Scientist: How does this starting minibinder sit on its target, a VanZ-like domain-containing protein from Novosphingobium?

Target: MKFVHQYERAINWIVAQCPAPDKFAHTYAGLTIWLLTAIVMKKKLSSNWPLAMVVIFEVGNEYIDRLAHGSWNWHDTIWDAVATLFWPFVLCFAMRLRPAIRG

Starting binder: SIPMIQSFIAQIPMVIQIITPVLDFMKQLKKAAEAELDKLGGDSPEAKELKDYIDFLEENIDTAEDMIEFLEEMKKIAEKKLEKAEKASN

In silico complex, binder last:
Amino acid sequence: MKFVHQYERAINWIVAQCPAPDKFAHTYAGLTIWLLTAIVMKKKLSSNWPLAMVVIFEVGNEYIDRLAHGSWNWHDTIWDAVATLFWPFVLCFAMRLRPAIRG
Amino acid sequence: SIPMIQSFIAQIPMVIQIITPVLDFMKQLKKAAEAELDKLGGDSPEAKELKDYIDFLEENIDTAEDMIEFLEEMKKIAEKKLEKAEKASN
């Protein structure tokens, strides 16, 4: 069945994208901002609004890093973004899909 | 790969540790909002705002609890994948 194969591929992809342990500070910051933004903005954790704010935070942080260094290191930017955004995106989409998967 | 699966499994408790204090904070906010609503009485604009905020907190508390349950399920799935991968490497 296509859905079973797609589910297995999604899990394998999630595991493969999981941020390295040395990026923990970005993981912690991303989750904390995501959770607190939902409370402050009075938005559902499953909605796109808290995710959008974490993305804006990450882009702003990388822009500030660019100003400080005078150049753009795409390798570090990509992995910092992955570390910051990984768990908020995984959890947000999982919470949207769990009723359909379980039901 | 085995190292990637191990890293994924190790991160799940860290994610739960971040969610848990925020979940507890939302529960405390709900208790405080319920106490304030009891003091107001009636259907004032302030009471309506508190009722809406309590409903919002209840929904997000339920979502956060569901997140923890999902993380526990994913950890179990990843542990089974790790066991299978370790047997295949022997």
């Amino acid at each position: 069945m296509k859905f079973v194969h797609q589910y297995e591929r999604a899990i394998n992809w999630i595991v493969a994208q999981c941020p390295a342990p040395d990026k923990f500070a970005h993981t912690y910051a991303g989750l904390t901002i995501w959770l607190l933004t939902a409370i402050v903005m009075k938005k559902k954790l499953s909605s796109n609004w808290p995710l959008a704010m974490v993305v804006i935070f990450e882009v702003g942080n990388e822009y500030i890093d660019r100003l400080a260094h005078g150049s753009w290191n795409w390798h570090d930017t990509i992995w910092d973004a992955v570390a910051t955004l990984f768990w908020p995106f995984v959890l947000c989409f999982a919470m949207r899909l769990r009723p359909a998967i379980r039901g | 790969s085995i190292p990637m699966i191990q890293s994924f499994i190790a991160q799940i408790p860290m994610v739960i540790q971040i969610i848990t204090p925020v979940l507890d904070f939302m529960k405390q906010l709900k208790k405080a909002a319920e106490a304030e609503l009891d003091k107001l009485g009636g259907d004032s604009p302030e009471a309506k705002e508190l009722k809406d905020y309590i409903d919002f907190l209840e929904e997000n508390i339920d979502t956060a609890e569901d997140m923890i349950e999902f993380l526990e399920e994913m950890k179990k799935i990843a542990e089974k994948k790790l066991e299978k991968a370790e047997k295949a490497s022997n």

Colleague: Every structure and binding outcome here is computed, not measured. The binder lays two helices against a largely hydrophobic surface. Helix 1 runs from the target's Cys18–Pro21 loop across Phe24, Leu31 and Leu35. Helix 2 runs from the target's Lys42–Leu45 loop past Leu91 and Met95 to Arg98 and Arg102.

Scientist: What happens with asparagine in place of the binder's Ser7, on helix 1?

Colleague: Predicted affinity increases, and this mutant becomes the parent. Serine only grazes the target's Pro19 and Pro21. Asparagine rests against Pro21 and hydrogen-bonds to the Pro19 backbone, probably because its longer side chain reaches the loop.

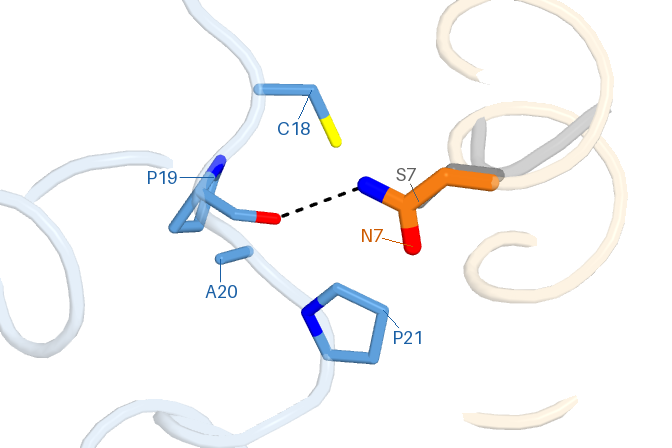
Asparagine (orange) in place of Ser7 (gray), with target residues Cys18 to Pro21 in blue. The close-ups each come from a single predicted structure, whose polar contacts are dashed; the text follows the consensus of the predictions, so the two can differ.

Scientist: And methionine in place of Gln11, arginine in place of Glu59 and lysine in place of Asp66?

Colleague: Together they decrease predicted affinity, so the parent stays. Methionine loses glutamine's hydrogen bonds to the target's Pro19 backbone and Trp87. Arg59 puts a positive charge beside the target's Lys44, and Lys66 puts another against Arg98, despite a backbone hydrogen bond there. Any of these could contribute.

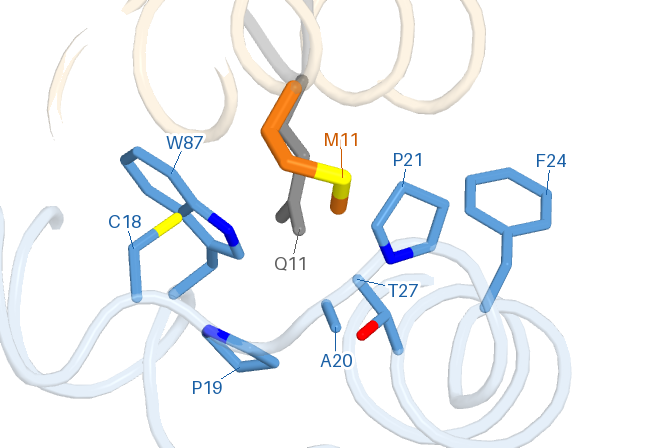
Methionine in place of Gln11, near target Cys18, Pro19, Pro21 and Trp87.

Scientist: What about leucine in place of Phe70, on helix 2?

Colleague: Predicted affinity decreases, and the substitution is dropped. The ring touches the target's Leu91, Ala94, Met95 and Arg98, while leucine keeps only Ala94. It seems too small to cover the patch.

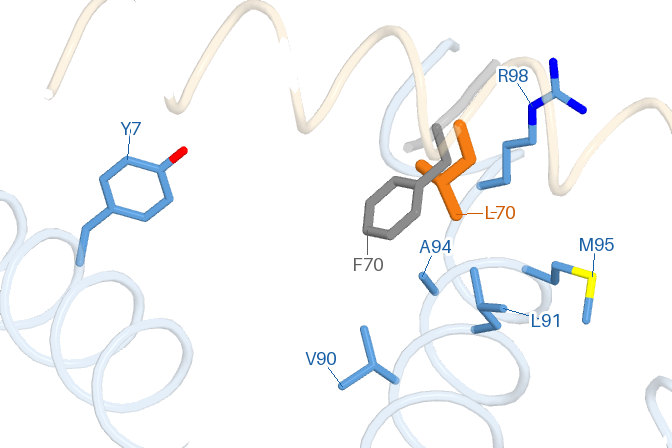
Leucine in place of Phe70, with target Leu91, Ala94, Met95 and Arg98.

Scientist: Suppose we put phenylalanine in place of Met14 and valine in place of Asp66?

Colleague: The parent stays, because predicted affinity decreases. Phe14 meets the target's Phe24, as methionine does. Valine lies more closely against the target's Met95, Arg98 and Arg102, but the binder's Glu69 and Glu73 lose their salt bridges to Arg98. Weaker charge pairing may outweigh the added packing.

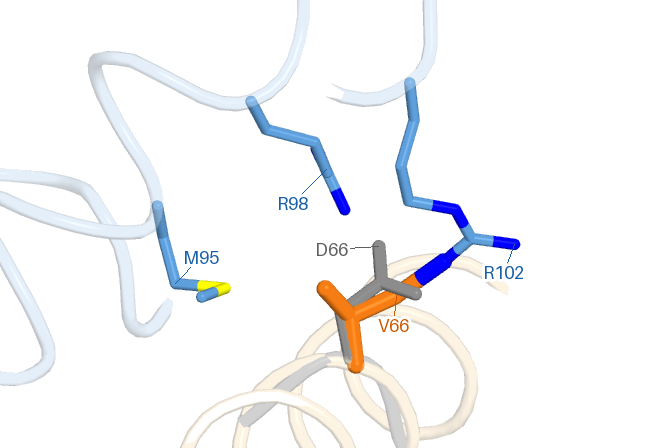
Valine in place of Asp66, beside target Met95, Arg98 and Arg102.

Scientist: Serine in place of Phe25, with methionine in place of Glu69?

Colleague: Predicted affinity is essentially unchanged, and neither is kept. Phe25 only brushes the target's Ile39, and neither new residue makes a lasting contact. The binder's Glu69 and Glu73 bridges to target Arg98 disappear, but Asp66 gains one to target Arg102, which may compensate.

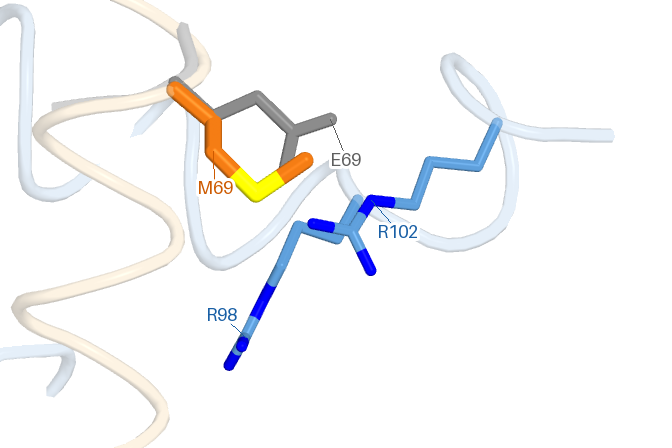
Methionine in place of Glu69, with target Arg98 and Arg102.

Scientist: How about leucine in place of Val22 and tryptophan in place of Leu71?

Colleague: Predicted affinity decreases sharply, so both are discarded. In the parent, Val22 sits on the target's Leu35, and Leu71 on Trp87 and Leu91. The mutant has no reliable docked structure. Extra bulk may crowd these sites, though neither substitution is isolated.

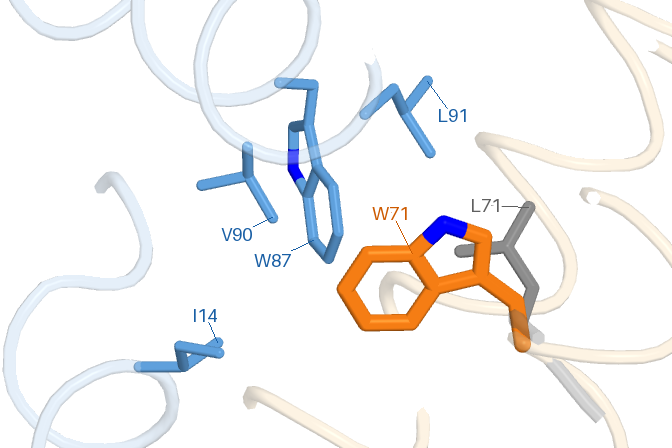
Tryptophan in place of Leu71, with target Ile14, Trp87, Val90 and Leu91.

Scientist: And glycine in place of Asn60, with proline in place of Phe70?

Colleague: This pair brings a large decrease in predicted affinity and is set aside. No trustworthy complex emerges. Glycine lacks the amide that hydrogen-bonds to the backbone of the target's Lys43 and Leu45, while proline removes the ring and may bend helix 2.

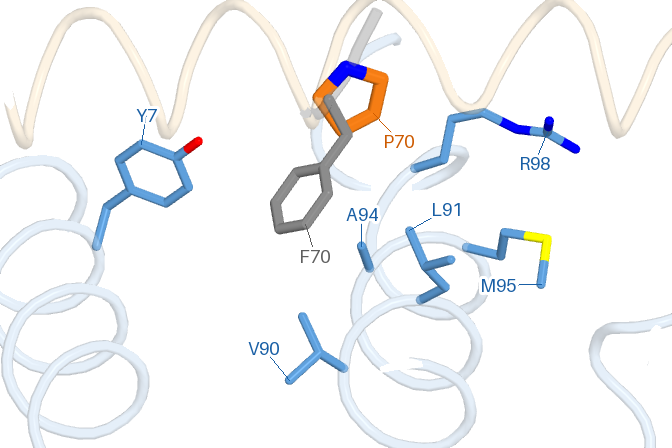
Proline in place of Phe70, with target Leu91, Ala94, Met95 and Arg98.

Scientist: What does tyrosine in place of Phe56 do?

Colleague: Predicted affinity holds steady, so phenylalanine remains. Both rings lie against the target's Lys42 and Lys43. Tyrosine adds hydrogen bonds to the Ala38 and Lys43 backbone but loses contact with Ile39, apparently an even trade.

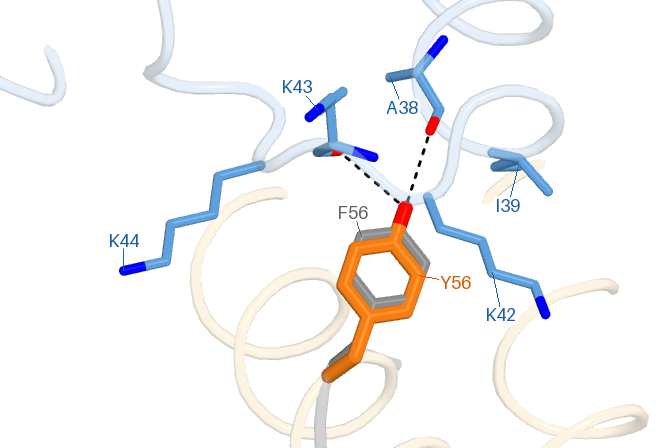
Tyrosine in place of Phe56, near target Ala38, Ile39, Lys42 and Lys43.

Scientist: And tyrosine in place of Phe56 together with valine in place of Tyr53?

Colleague: Again predicted affinity hardly moves, and the parent stands. Tyr56 makes the same contacts, while valine gives up most of Tyr53's contact with the target's Lys42. That contact seems to matter little.

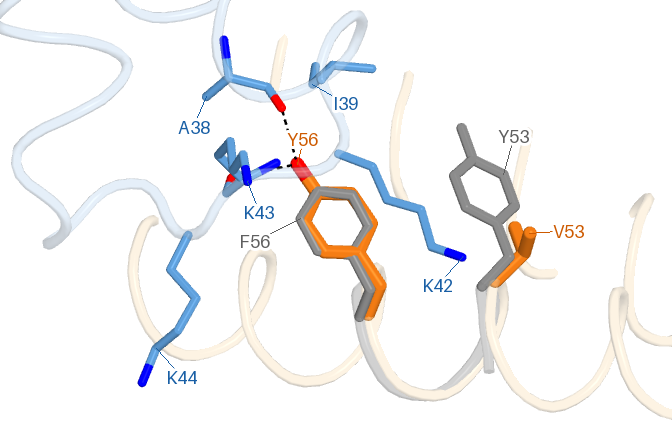
Tyrosine in place of Phe56 and valine in place of Tyr53, beside target Ala38 to Lys44.

Scientist: On helix 1, what about phenylalanine in place of Ile5, valine in place of Ile19 and glutamate in place of Phe25?

Colleague: Predicted affinity increases, and all three enter the parent. Phe5 settles on the target's Val15, which isoleucine only skims. Val19 stays marginal, and Glu25 has no persistent contact. Elsewhere, binder Val22 gains contact with target Ile39, and Asp66 with target Met95 and Arg98. No single substitution can take the credit.

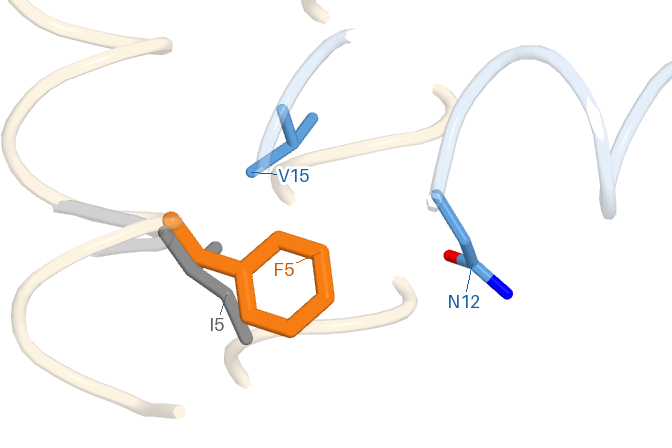
Phenylalanine in place of Ile5, near target Asn12 and Val15.

Scientist: Valine in place of Asn60, by itself?

Colleague: A steep decrease in predicted affinity leaves the parent in place. The mutant cannot be positioned with confidence. Valine, like glycine, has no side-chain group to hydrogen-bond with the target's Lys43 and Leu45 backbone, which suggests asparagine anchors this loop.

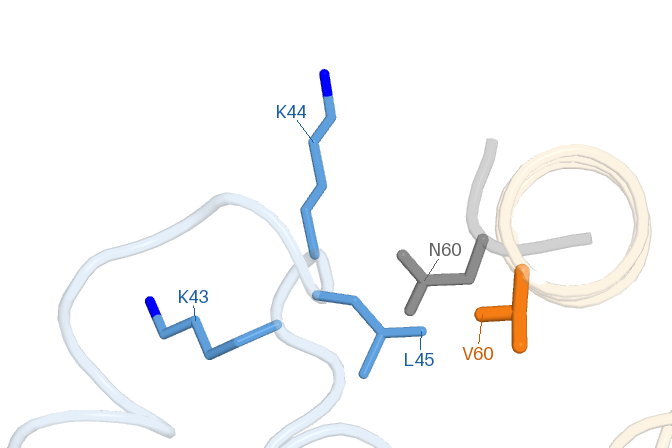
Valine in place of Asn60, by target Lys43, Lys44 and Leu45.

Scientist: What of lysine in place of Phe70 and methionine in place of Ile77?

Colleague: Predicted affinity decreases greatly, and neither carries forward. Met77 keeps isoleucine's contacts with the target's Tyr7 and Ile11. Lysine hydrogen-bonds to the target's Ala94 backbone but abandons Leu91, Met95 and Arg98, and binder Asp66 loses its Arg98 salt bridge. As with leucine, the missing ring is a likely cause.

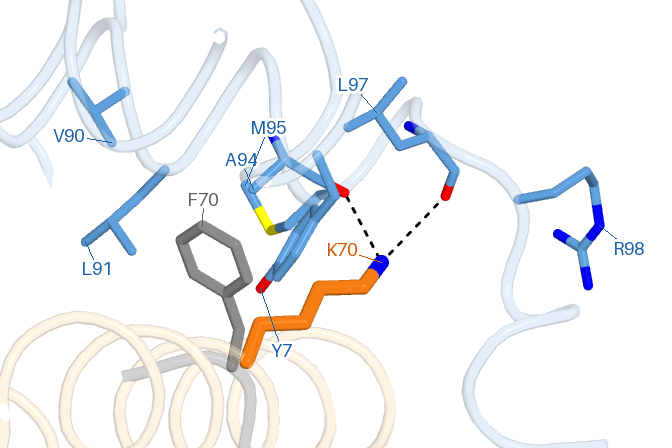
Lysine in place of Phe70, with target Leu91, Ala94, Met95 and Arg98.

Scientist: Tyrosine in place of Phe5, and proline in place of Asn7?

Colleague: Both are dropped after a large decrease in predicted affinity. The binding mode is uncertain. Proline cannot make asparagine's hydrogen bond to the target's Pro19 and may distort helix 1, though tyrosine's hydroxyl near target Val15 could also contribute.

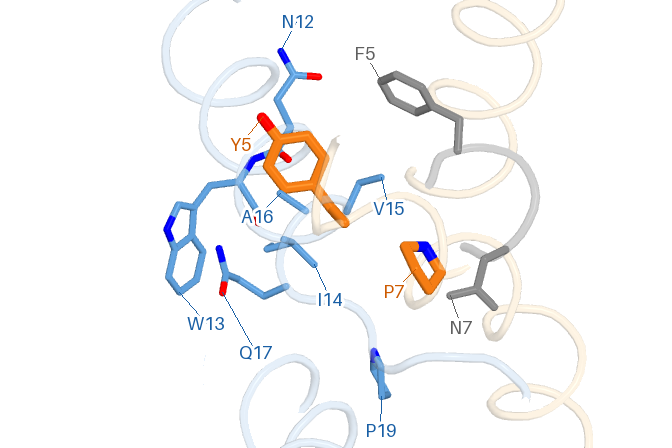
Proline in place of Asn7 and tyrosine in place of Phe5, overlaid on the parent's pose near target Val15 and Pro19.

Scientist: And asparagine in place of Gln11, with lysine in place of Met14?

Colleague: Here predicted affinity increases, giving a new parent. Asn11 keeps the hydrogen bonds to the target's Pro19 and Trp87 and also packs against Trp87. Lys14 still rests on target Phe24, which binder Ile18 now touches too. Binder Asn7 trades its contact with target Pro21 for a hydrogen bond to the Cys18 backbone. The shorter amide may draw the helix closer, but the substitutions cannot be separated.

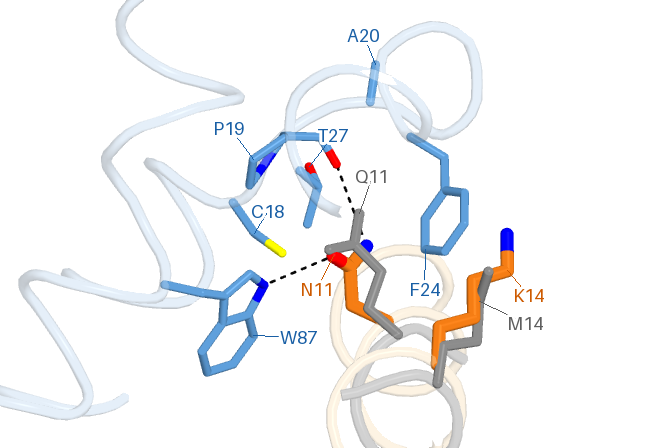
Asparagine in place of Gln11 and lysine in place of Met14, near target Pro19, Phe24 and Trp87.

Scientist: What about isoleucine in place of Phe5 and glycine in place of Phe8?

Colleague: Predicted affinity increases, and the mutant takes over as parent. The local contacts don't explain it: both positions largely let go of the target's Val15, and position 8 also of Cys18 and Trp87. Removing bulk may let the binder settle differently, since its Asn7 regains target Pro21, its Phe70 reaches target Ile11, and its Glu73 hydrogen-bonds to target Tyr7.

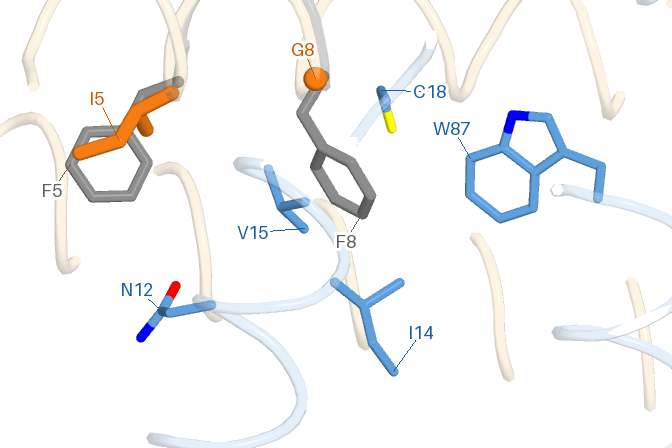
Glycine in place of Phe8 and isoleucine in place of Phe5, near target Val15, Cys18 and Trp87.

Scientist: And isoleucine in place of Val15, with leucine in place of Asp66?

Colleague: Predicted affinity decreases substantially, so the parent stays. Ile15 touches the target's Leu31 and Trp87 as valine does, but binder Asn11 loses its hydrogen bond to target Pro19. Leu66 forfeits the salt bridges to target Arg98 and Arg102. Crowding and lost charge pairing are both plausible.

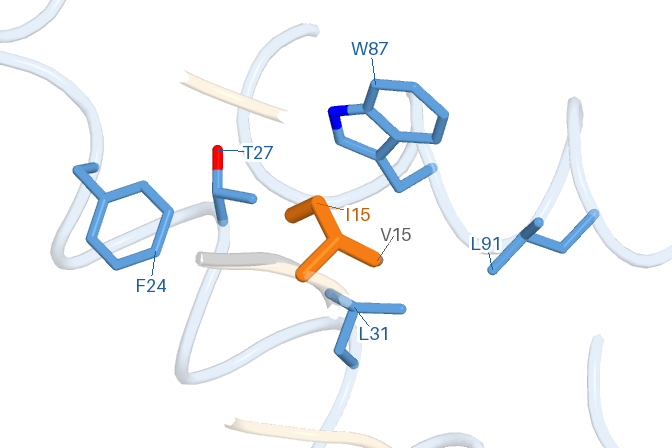
Isoleucine in place of Val15, near target Leu31 and Trp87.

Scientist: Which design is best overall?

Colleague: The current parent, with Asn7, Gly8, Asn11, Lys14, Val19 and Glu25, and position 5 back to isoleucine. Its modelled interface is confident, and its predicted affinity is far above the start's.

Final binder: SIPMIQNGIANIPKVIQIVTPVLDEMKQLKKAAEAELDKLGGDSPEAKELKDYIDFLEENIDTAEDMIEFLEEMKKIAEKKLEKAEKASN

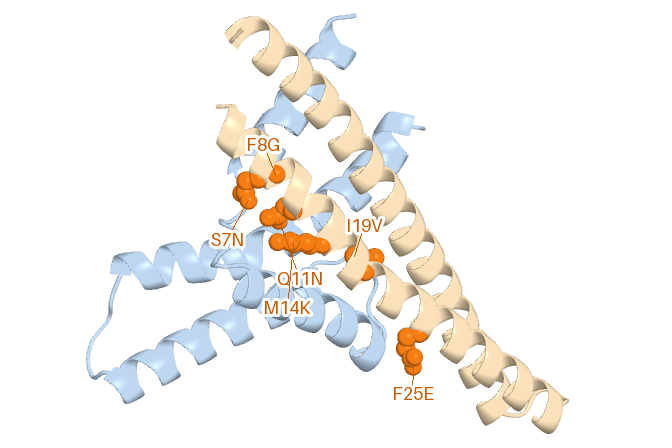
The final complex, with the target pale blue, the binder pale orange and side chains that differ from the start as orange spheres.

Scientist: So what does this target want from a binder?

Colleague: The predictions favor amides that hydrogen-bond to the target's loop backbones: Asn7 and Asn11 at Pro19, and Asn60 at Lys43 and Leu45. They favor Phe70's broad ring over the target's Leu91, Ala94 and Met95, and acidic residues facing Arg98 and Arg102, probably including Asp66, although it is never changed alone.

The binder's Val15, Val22 and Leu71 supply hydrophobic packing, and mutants enlarging them fare poorly, always with another substitution present. Positions 25, 53 and 69 look tolerant, position 56 accepts phenylalanine or tyrosine, and position 8 needs no ring. The predictions argue against losing Asn60 or Phe70 and, less firmly, against prolines at the helical contacts or positive charges facing the target's Lys44 and Arg98.